Substitutions in a helical minibinder against a TetR family regulator

The surface covered by the binder is mostly helical, with short stretches of loop, and it mixes aliphatic side chains and tyrosines with exposed charges. It belongs to a TetR family transcriptional regulator from Alphaproteobacteria, and the binder is a 76-residue minibinder. All structures here are models, and all binding outcomes are predictions drawn from them, not measurements.

Target sequence: MTEIATRAGASIGSLYQYYPTKELIAAEVHAEYLEELDQALAGLGTESLTPAAMSDALFDTLTAFLARYPAFPTLAARRDIETSRKLASRARLEESLEQSLASTRPRLPPAVMPGLAVMVLQQIKMVVALEASGREEDRHAIDHIRTMVRRYLVPD

Starting binder sequence: SRAEELRIIKALLEGDDPAMMIIARRVAARRLERARRSGGSSEEVREAEAKLVAILEEFRDLAPDLREELADEDSD

The two are predicted to dock like this:
């Protein structure tokens, strides 16, 4: 405590740089949750999963994440939270999804890969938004989203 | 607890100053811990320390009872 205060005390002007508002704090919490999700999704890319297993693992990972962090849908629904941090986190998630989707064995057809990570990320965002409502019909919609993505990745 | 965290996050979003300070302290502490684990003397560690100090100074001025409550949590 005393050592920390001494090291920062010489920069009294920096208090205003580091003094958080509720919007900045909420954005920091949201970013921390997104980093946890990103790490879990990126880990799937090291497993050489089939396309079916990858689809299941993506949605299982998301379900476990939402169970662990029930405040995440509430934070994600807020429009007044700083968007610059969200943009960076979304780009990182998109990159992780692209790498994981590219890692499947057998590989997905090259014609399917353009825009695929963007599409999957949008489905994840929709699942999060539906989870925030708590309505039973929205839980059924989540099941349909999972089925649609799985069938897209594993055509006949 | 998960229920308590959800309640505090909702209070933060409604503008509750005690919730804001509790969460800010926890975020700053987590950032400092993460920075120390990854390297030690980096600029990242210095910046995380400065954020935590700024938050603790704010507690001193605005909420003495809240500072005492946070000190009890640090004993874990």
């Amino acid at each position: 405590m005393t050592e920390i205060a001494t090291r920062a005390g010489a920069s009294i002007g920096s208090l205003y740089q580091y003094y958080p508002t509720k919007e900045l704090i909420a954005a920091e919490v949201h970013a921390e949750y997104l980093e946890e999700l990103d790490q879990a999704l990126a880990g799937l890319g090291t497993e050489s999963l089939t396309p079916a297993a990858m689809s299941d693992a993506l949605f299982d990972t998301l379900t476990a994440f939402l169970a662990r962090y029930p405040a995440f849908p509430t934070l994600a629904a807020r429009r007044d939270i700083e968007t610059s941090r969200k943009l960076a986190s979304r780009a990182r998630l998109e990159e992780s999804l692209e790498q994981s989707l590219a890692s499947t064995r057998p590989r997905l057809p090259p014609a399917v890969m353009p825009g695929l990570a963007v599409m999957v990320l949008q489905q994840i965002k929709m699942v999060v938004a539906l989870e925030a409502s708590g309505r039973e019909e929205d839980r059924h919609a989540i099941d349909h989203i999972r089925t649609m993505v799985r069938r897209y990745l594993v055509p006949d | 607890s998960r229920a308590e965290e959800l309640r505090i996050i909702k209070a933060l979003l409604e503008g509750d100053d005690p919730a804001m300070m509790i969460i800010a302290r926890r975020v700053a502490a987590r950032r400092l811990e993460r920075a120390r684990r990854s390297g030690g003397s980096s600029e990242e560690v210095r910046e995380a320390e400065a954020k935590l100090v700024a938050i603790l100074e704010e507690f001193r001025d605005l909420a003495p009872d809240l500072r005492e409550e946070l000190a009890d949590e640090d004993s874990d």

Initially, binder helix 1 lies against target Ala71 and Leu75 and reaches Lys22, Ile25 and Ala26. Helix 2 crosses target Ile25 and forms salt bridges with Glu32 and Glu35, and helix 3 meets target Tyr18. Substitutions always refer to the binder. Each design is built on, and compared with, the baseline, meaning the best design up to that point.

Design 1 makes L6A, L12M and L13F in helix 1. Binder Leu6 touches target Ala71, Leu12 touches Lys22, Ile25 and Ala26, and Leu13 touches Leu75. The combination is of interest because it improves predicted binding, and it becomes the baseline. Binder Ala6 now meets target Pro70 as well as Ala71, Met12 keeps Lys22 and Ile25, and Phe13 lies against Lys22, Ala26 and Arg78. The ring may cover the aliphatic stems of lysine and arginine better than leucine can, although no single substitution can be credited.

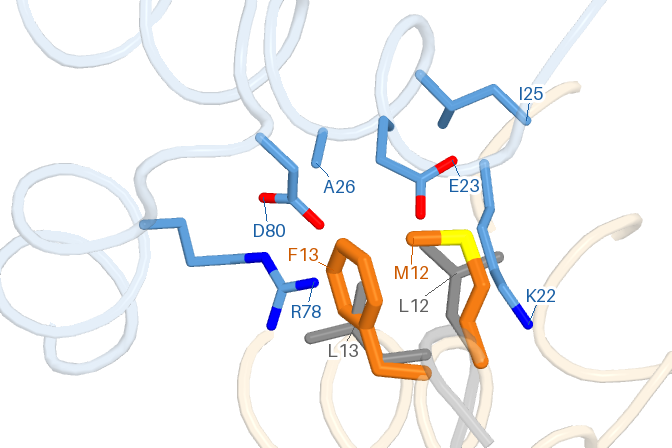
L13F and L12M near target Lys22, Ile25, Ala26 and Arg78, with old side chains gray, new ones orange and target residues blue. The close-ups each come from a single predicted structure, whose polar contacts are dashed; the description keeps to bonds found in a majority of the models.

Design 2 makes M12A in helix 1, with I23V and A24P in helix 2. Binder Met12 contacts target Lys22 and Ile25, Ile23 also contacts Ile25, and Ala24 touches Leu15. The variant is expected to bind far more weakly than the baseline and is dropped. No reliable complex emerges, so its contacts cannot be read. Shortening the side chains around target Ile25 probably loses hydrophobic burial, and proline, which lacks a backbone amide hydrogen, may also distort helix 2.

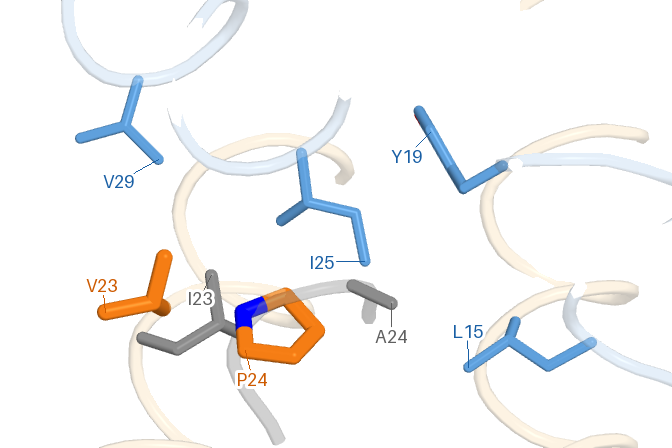
I23V and A24P near target Leu15, Tyr19, Ile25 and Val29.

Design 3 makes K51L in helix 3 and E58R in helix 4. Binder Lys51 grazes target Tyr18 and Tyr19, while Glu58 rests against target Ser14 and hydrogen bonds to it. The modeled hold on the target becomes much looser, and the baseline stands. The model cannot place this binder with confidence. Arginine reverses the charge at position 58 and presumably loses the bond to serine, but K51L may contribute too.

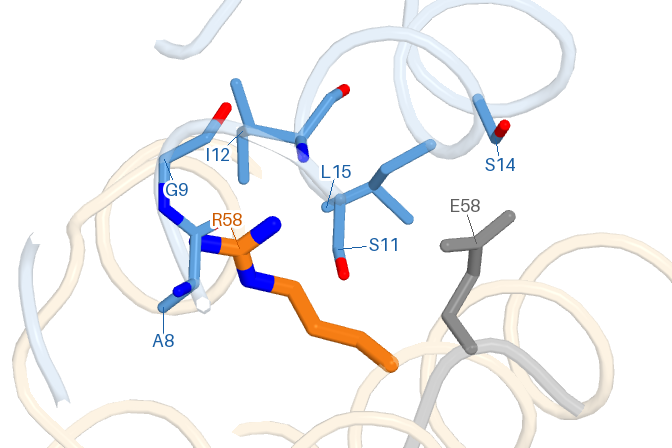
E58R near target Ser11, Ser14 and Leu15.

Design 4 makes F13A in helix 1 and L62A in helix 4. Binder Phe13 lies against target Lys22, Ala26 and Arg78, and Leu62 against target Ala8 and Ser11. The pair is informative because it severely impairs predicted binding, and it is not kept. The binding mode becomes uncertain. Both substitutions reduce a large hydrophobic side chain to a methyl group, which likely leaves gaps at separate parts of the interface.

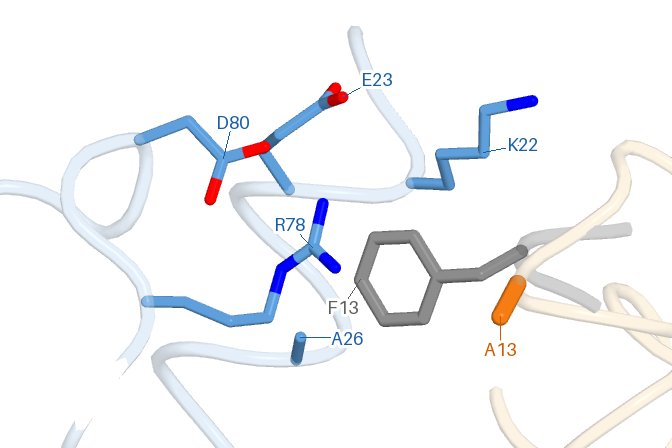
F13A near target Lys22, Ala26 and Arg78.

Design 5 makes A6Q in helix 1, with R30I and R34M in helix 2. Binder Ala6 sits against target Pro70 and Ala71, and both arginines form salt bridges with target Glu32. This variant is predicted to show much weaker binding than the baseline and is set aside. It has no dependable modeled position. Neither isoleucine nor methionine can pair with a carboxylate, and polar glutamine may suit the nonpolar contact at position 6 poorly.

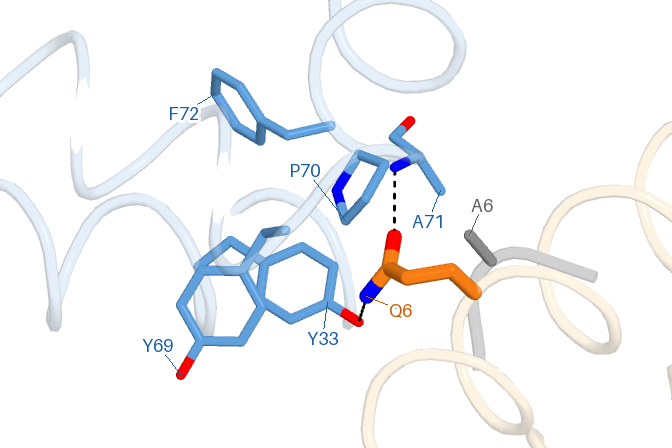
A6Q near target Tyr33, Pro70 and Ala71.

Design 6 makes R2M alone, at the start of helix 1, where binder Arg2 touches target Tyr69. The computed hold on the target is tighter, and this design becomes the baseline. Binder Met2 contacts target Tyr33 as well as Tyr69. The binder also shifts, bringing its Ala24 against target Pro20 and Ile25, and its Met20 against target Thr21. The gain may come from removing a positive charge beside target Arg68, from the added nonpolar contact or from the repositioning.

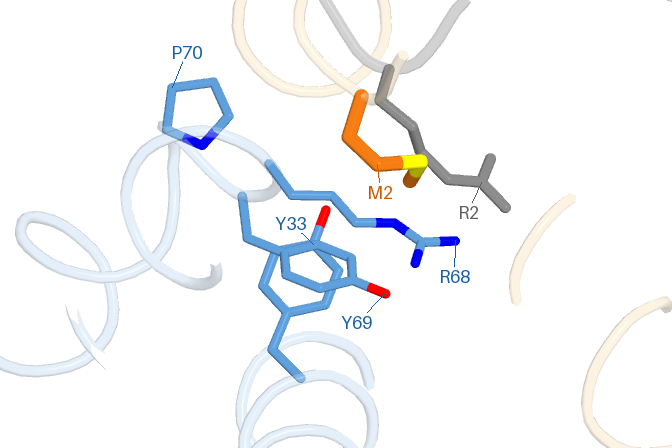
R2M near target Tyr33, Arg68, Tyr69 and Pro70.

Design 7 makes E5M alone in helix 1, where binder Glu5 hydrogen bonds to target Tyr33. The substitution merits attention because it greatly impairs predicted binding, and the baseline is retained. No trustworthy arrangement of the chains is found. Methionine is similar in length to glutamate but is a poor acceptor for a tyrosine hydroxyl, which suggests that this hydrogen bond helps anchor helix 1.

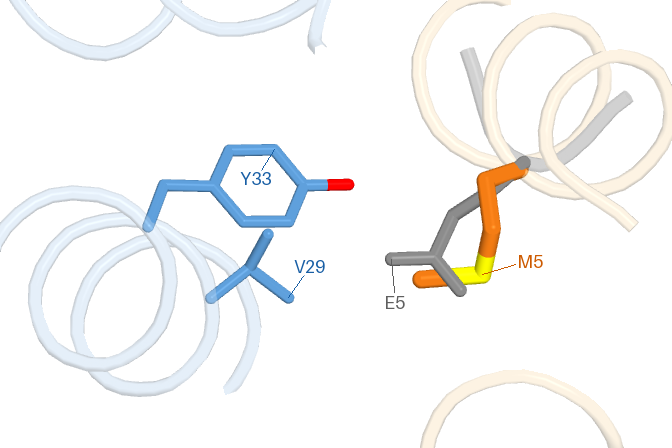
E5M near target Val29 and Tyr33.

Design 8 makes D74E in helix 4, where binder Asp74 has no persistent contact with the target. Binding is expected to be about on par with the baseline, which stays unchanged. Although the binder shifts in the model, Glu74 likewise stays clear of the target. An extra methylene with the same charge presumably matters little away from the interface.

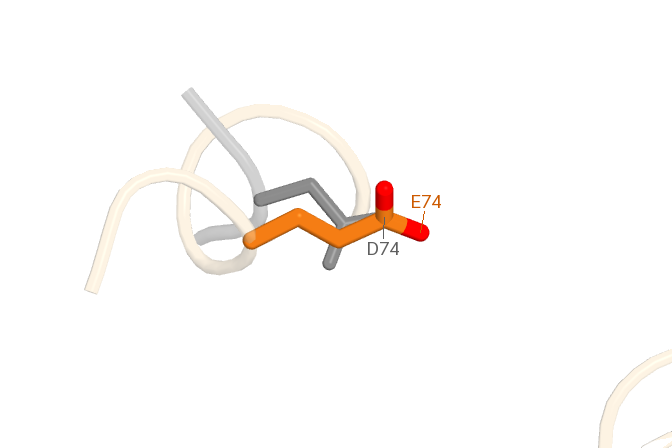
D74E, with no target residue close enough to show.

Design 9 makes S75R at the neighboring binder position, where serine also lacks a steady partner on the target. The predicted hold is neither appreciably tighter nor looser, and the substitution is not adopted. Binder Arg75 finds no lasting contact, so the added length and charge apparently have nothing to act on.

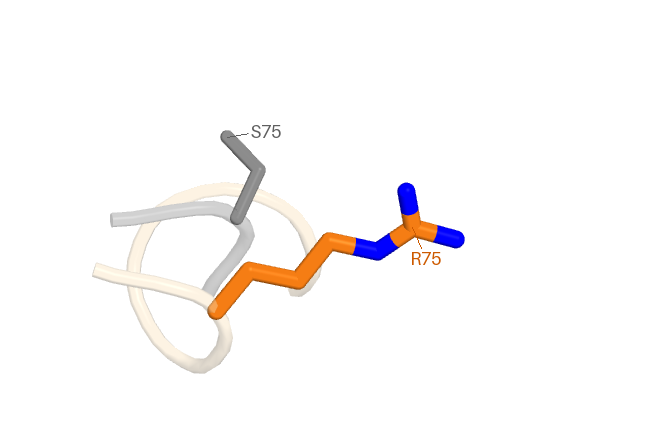
S75R, with no target residue close enough to show.

Design 10 combines E5M with A28R and R30F in helix 2. Binder Glu5 bonds to target Tyr33, Ala28 makes no stable contact, and Arg30 pairs with target Glu32. The set is notable because it sharply impairs predicted binding, and it is discarded. The model yields no credible complex. E5M alone already has this effect, so little can be inferred about the other substitutions, although phenylalanine cannot maintain a salt bridge.

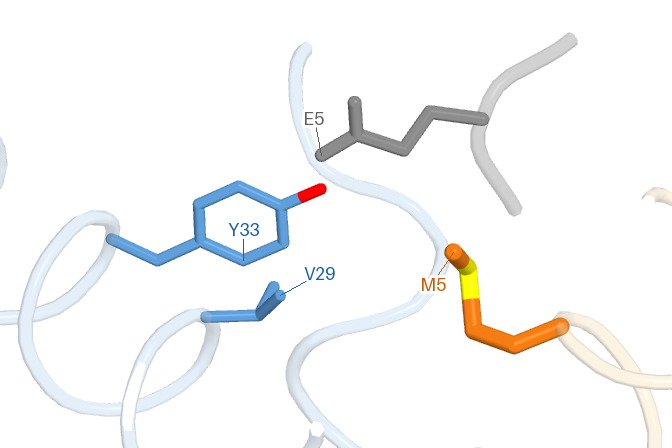
E5M, as part of design 10, near target Val29 and Tyr33.

Design 11 makes I8A in helix 1 together with A28R. Neither binder Ile8 nor Ala28 touches the target consistently. The variant is predicted to bind far more weakly than the baseline and is not kept. Its placement is unresolved, and the existing contacts do not explain the loss. Ile8 might support the binder's own fold, but the two substitutions are not separated here.

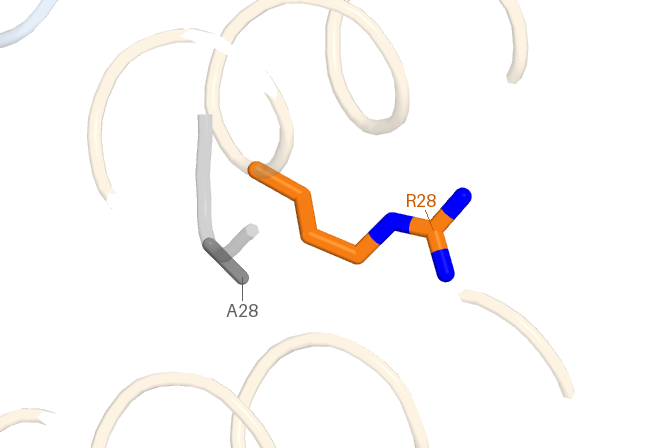
A28R, with no target residue close enough to show.

Design 12 pairs A28R with R34K, both in helix 2. Binder Ala28 has no regular partner, while Arg34 forms a salt bridge with target Glu32. The modeled hold on the target tightens, and both substitutions enter the baseline. Binder Arg28 forms a salt bridge with target Glu28, which binder Arg31 gives up, and hydrogen bonds to the backbone of target Tyr18. Binder Lys34 pairs with target Glu35. Positive charge thus appears well distributed along this acidic helix, though the gain belongs to the pair. Since arginine is accommodated at position 28 here, I8A becomes the likelier cause of the predicted loss in design 11.

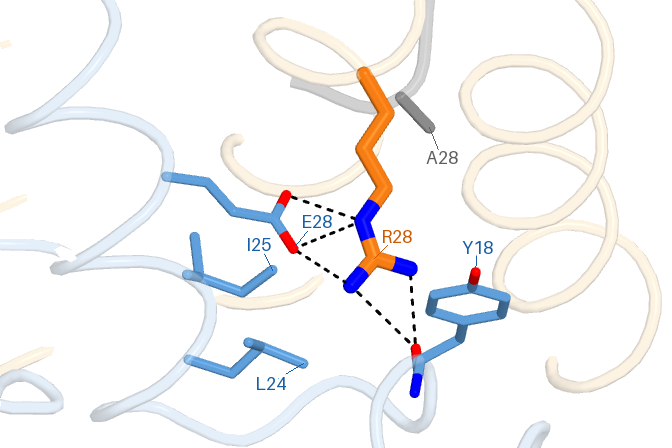
A28R near target Tyr18, Leu24, Ile25 and Glu28.

Design 13 makes R26Y and R30F in helix 2, with E58R in helix 4. Binder Arg26 has no steady target contact, Arg30 pairs with target Glu32, and Glu58 now rests against target Tyr19. The combination is instructive because it strongly impairs predicted binding, and the baseline is unchanged. No well-defined complex is obtained. Loss of the Glu32 salt bridge and charge reversal at position 58 are both plausible causes, but neither is tested alone.

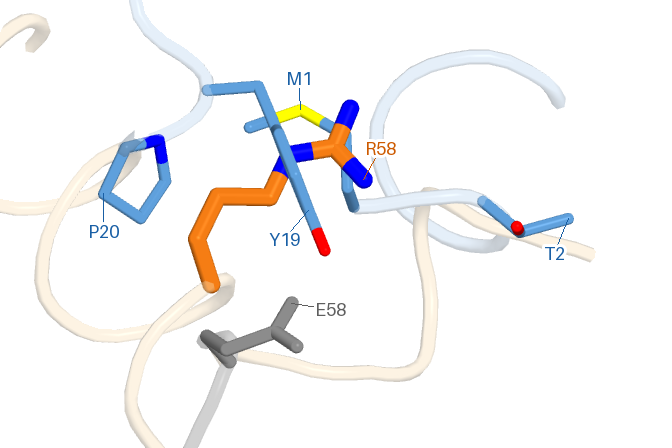
E58R near target Met1, Thr2, Tyr19 and Pro20.

Design 14 makes E5N, R28L and A54V, in helices 1, 2 and 3 respectively. Binder Glu5 bonds to target Tyr33 while lying near the like charge of Glu32. Binder Arg28 engages target Glu28 and the Tyr18 backbone, and Ala54 touches target Tyr18. Much weaker binding than the baseline is expected, and the variant is dropped. Its orientation on the target is uncertain. Asparagine may be too short to reach Tyr33, leucine cannot make the polar contacts of arginine, and valine may crowd Tyr18.

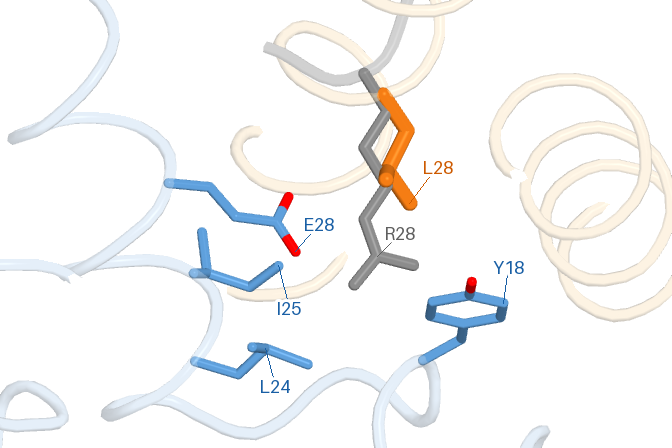
R28L near target Tyr18, Leu24, Ile25 and Glu28.

Design 15 makes E5D, A6I and I9E in helix 1. Binder Glu5 bonds to target Tyr33, Ala6 meets Pro70 and Ala71, and Ile9 also meets Ala71. The computed hold is far looser, and none of the three is kept. The model settles on no clear binding mode. Aspartate preserves the charge but shortens the reach, and glutamate at position 9 puts a charge against a nonpolar patch. Bulk at position 6 is a less certain explanation, since the starting design has leucine there.

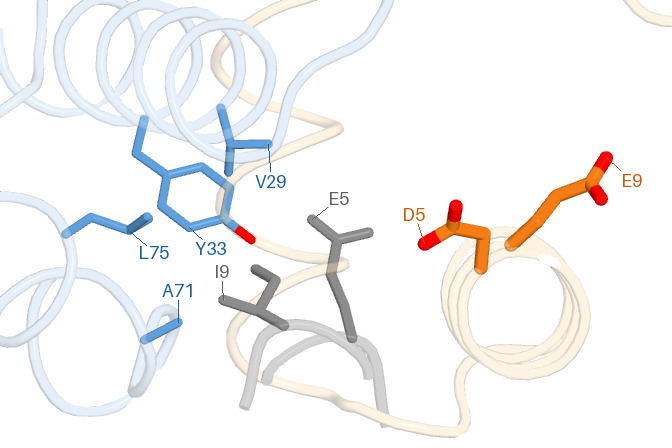
I9E and E5D near target Val29, Tyr33, Ala71 and Leu75.

Design 16 makes M2G in helix 1 and V45I in helix 3. Binder Met2 contacts target Tyr33 and Tyr69, whereas Val45 has no consistent target contact. The pair is worth noting because it improves predicted binding, and it becomes the baseline. The binder shifts, Gly2 only brushes target Arg68 and Pro70, and Ile45 stays off the interface. These contacts do not explain the gain, which may reflect repositioning or better packing within the binder. The methionine contacts appear dispensable, so the benefit of R2M may lie mainly in removing arginine.

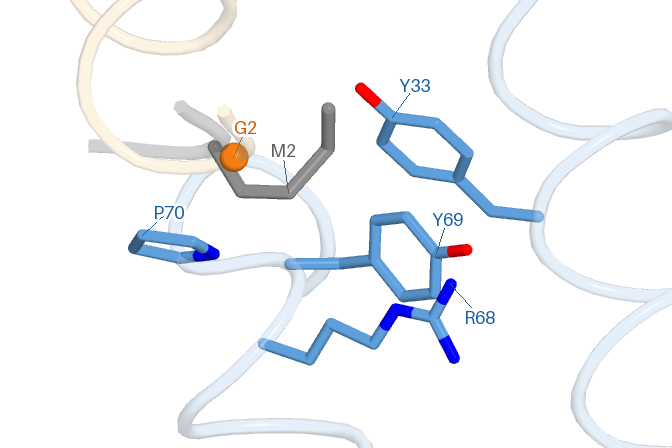
M2G near target Tyr33, Arg68, Tyr69 and Pro70.

Design 16 is the best overall, with a confidently modeled interface and far better predicted binding than the start. It carries R2G, L6A, L12M, L13F, A28R, R34K and V45I.

Final binder sequence: SGAEEARIIKAMFEGDDPAMMIIARRVRARRLEKARRSGGSSEEIREAEAKLVAILEEFRDLAPDLREELADEDSD

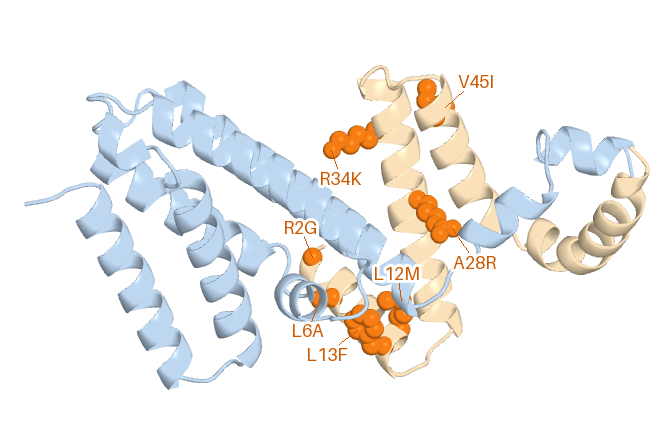
The final complex, with the target pale blue, the binder pale orange and side chains that differ from the start as orange spheres.

Against this target, the predictions favor a hydrophobic face on helix 1 with a polar anchor. Binder Glu5, bonded to target Tyr33, has the most direct support, since its replacement by methionine is enough to lose the modeled complex. Binder Ala6 and Ile9 cover target Ala71, Met12 covers Lys22, Ile25 and Ala26, and aromatic Phe13 fits among Ala26, Thr74, Leu75 and Arg78. Position 2 needs no large side chain, and methionine is favored there over arginine.

On helix 2, the predictions favor nonpolar residues at positions 20, 21, 23, 24 and 27, over the target stretch from Pro20 to Val29, followed by basic ones. Binder Arg28 pairs with target Glu28, Arg30 with Glu32, and Arg31 and Lys34 with Glu35. Helix 3 adds Ala50, Lys51 and Ala54 against target Tyr18, and Ile55 against target Pro20.

The models argue against replacing binder Glu5. With less certainty, because these substitutions occur only in combinations, they also disfavor trimming the hydrophobic side chains at positions 8, 12, 13, 23 and 62, charging position 9, placing proline in helix 2, neutralizing the basic residues that face the target glutamates, and putting arginine at position 58. The substitutions tried at positions 74 and 75 offer no predicted benefit.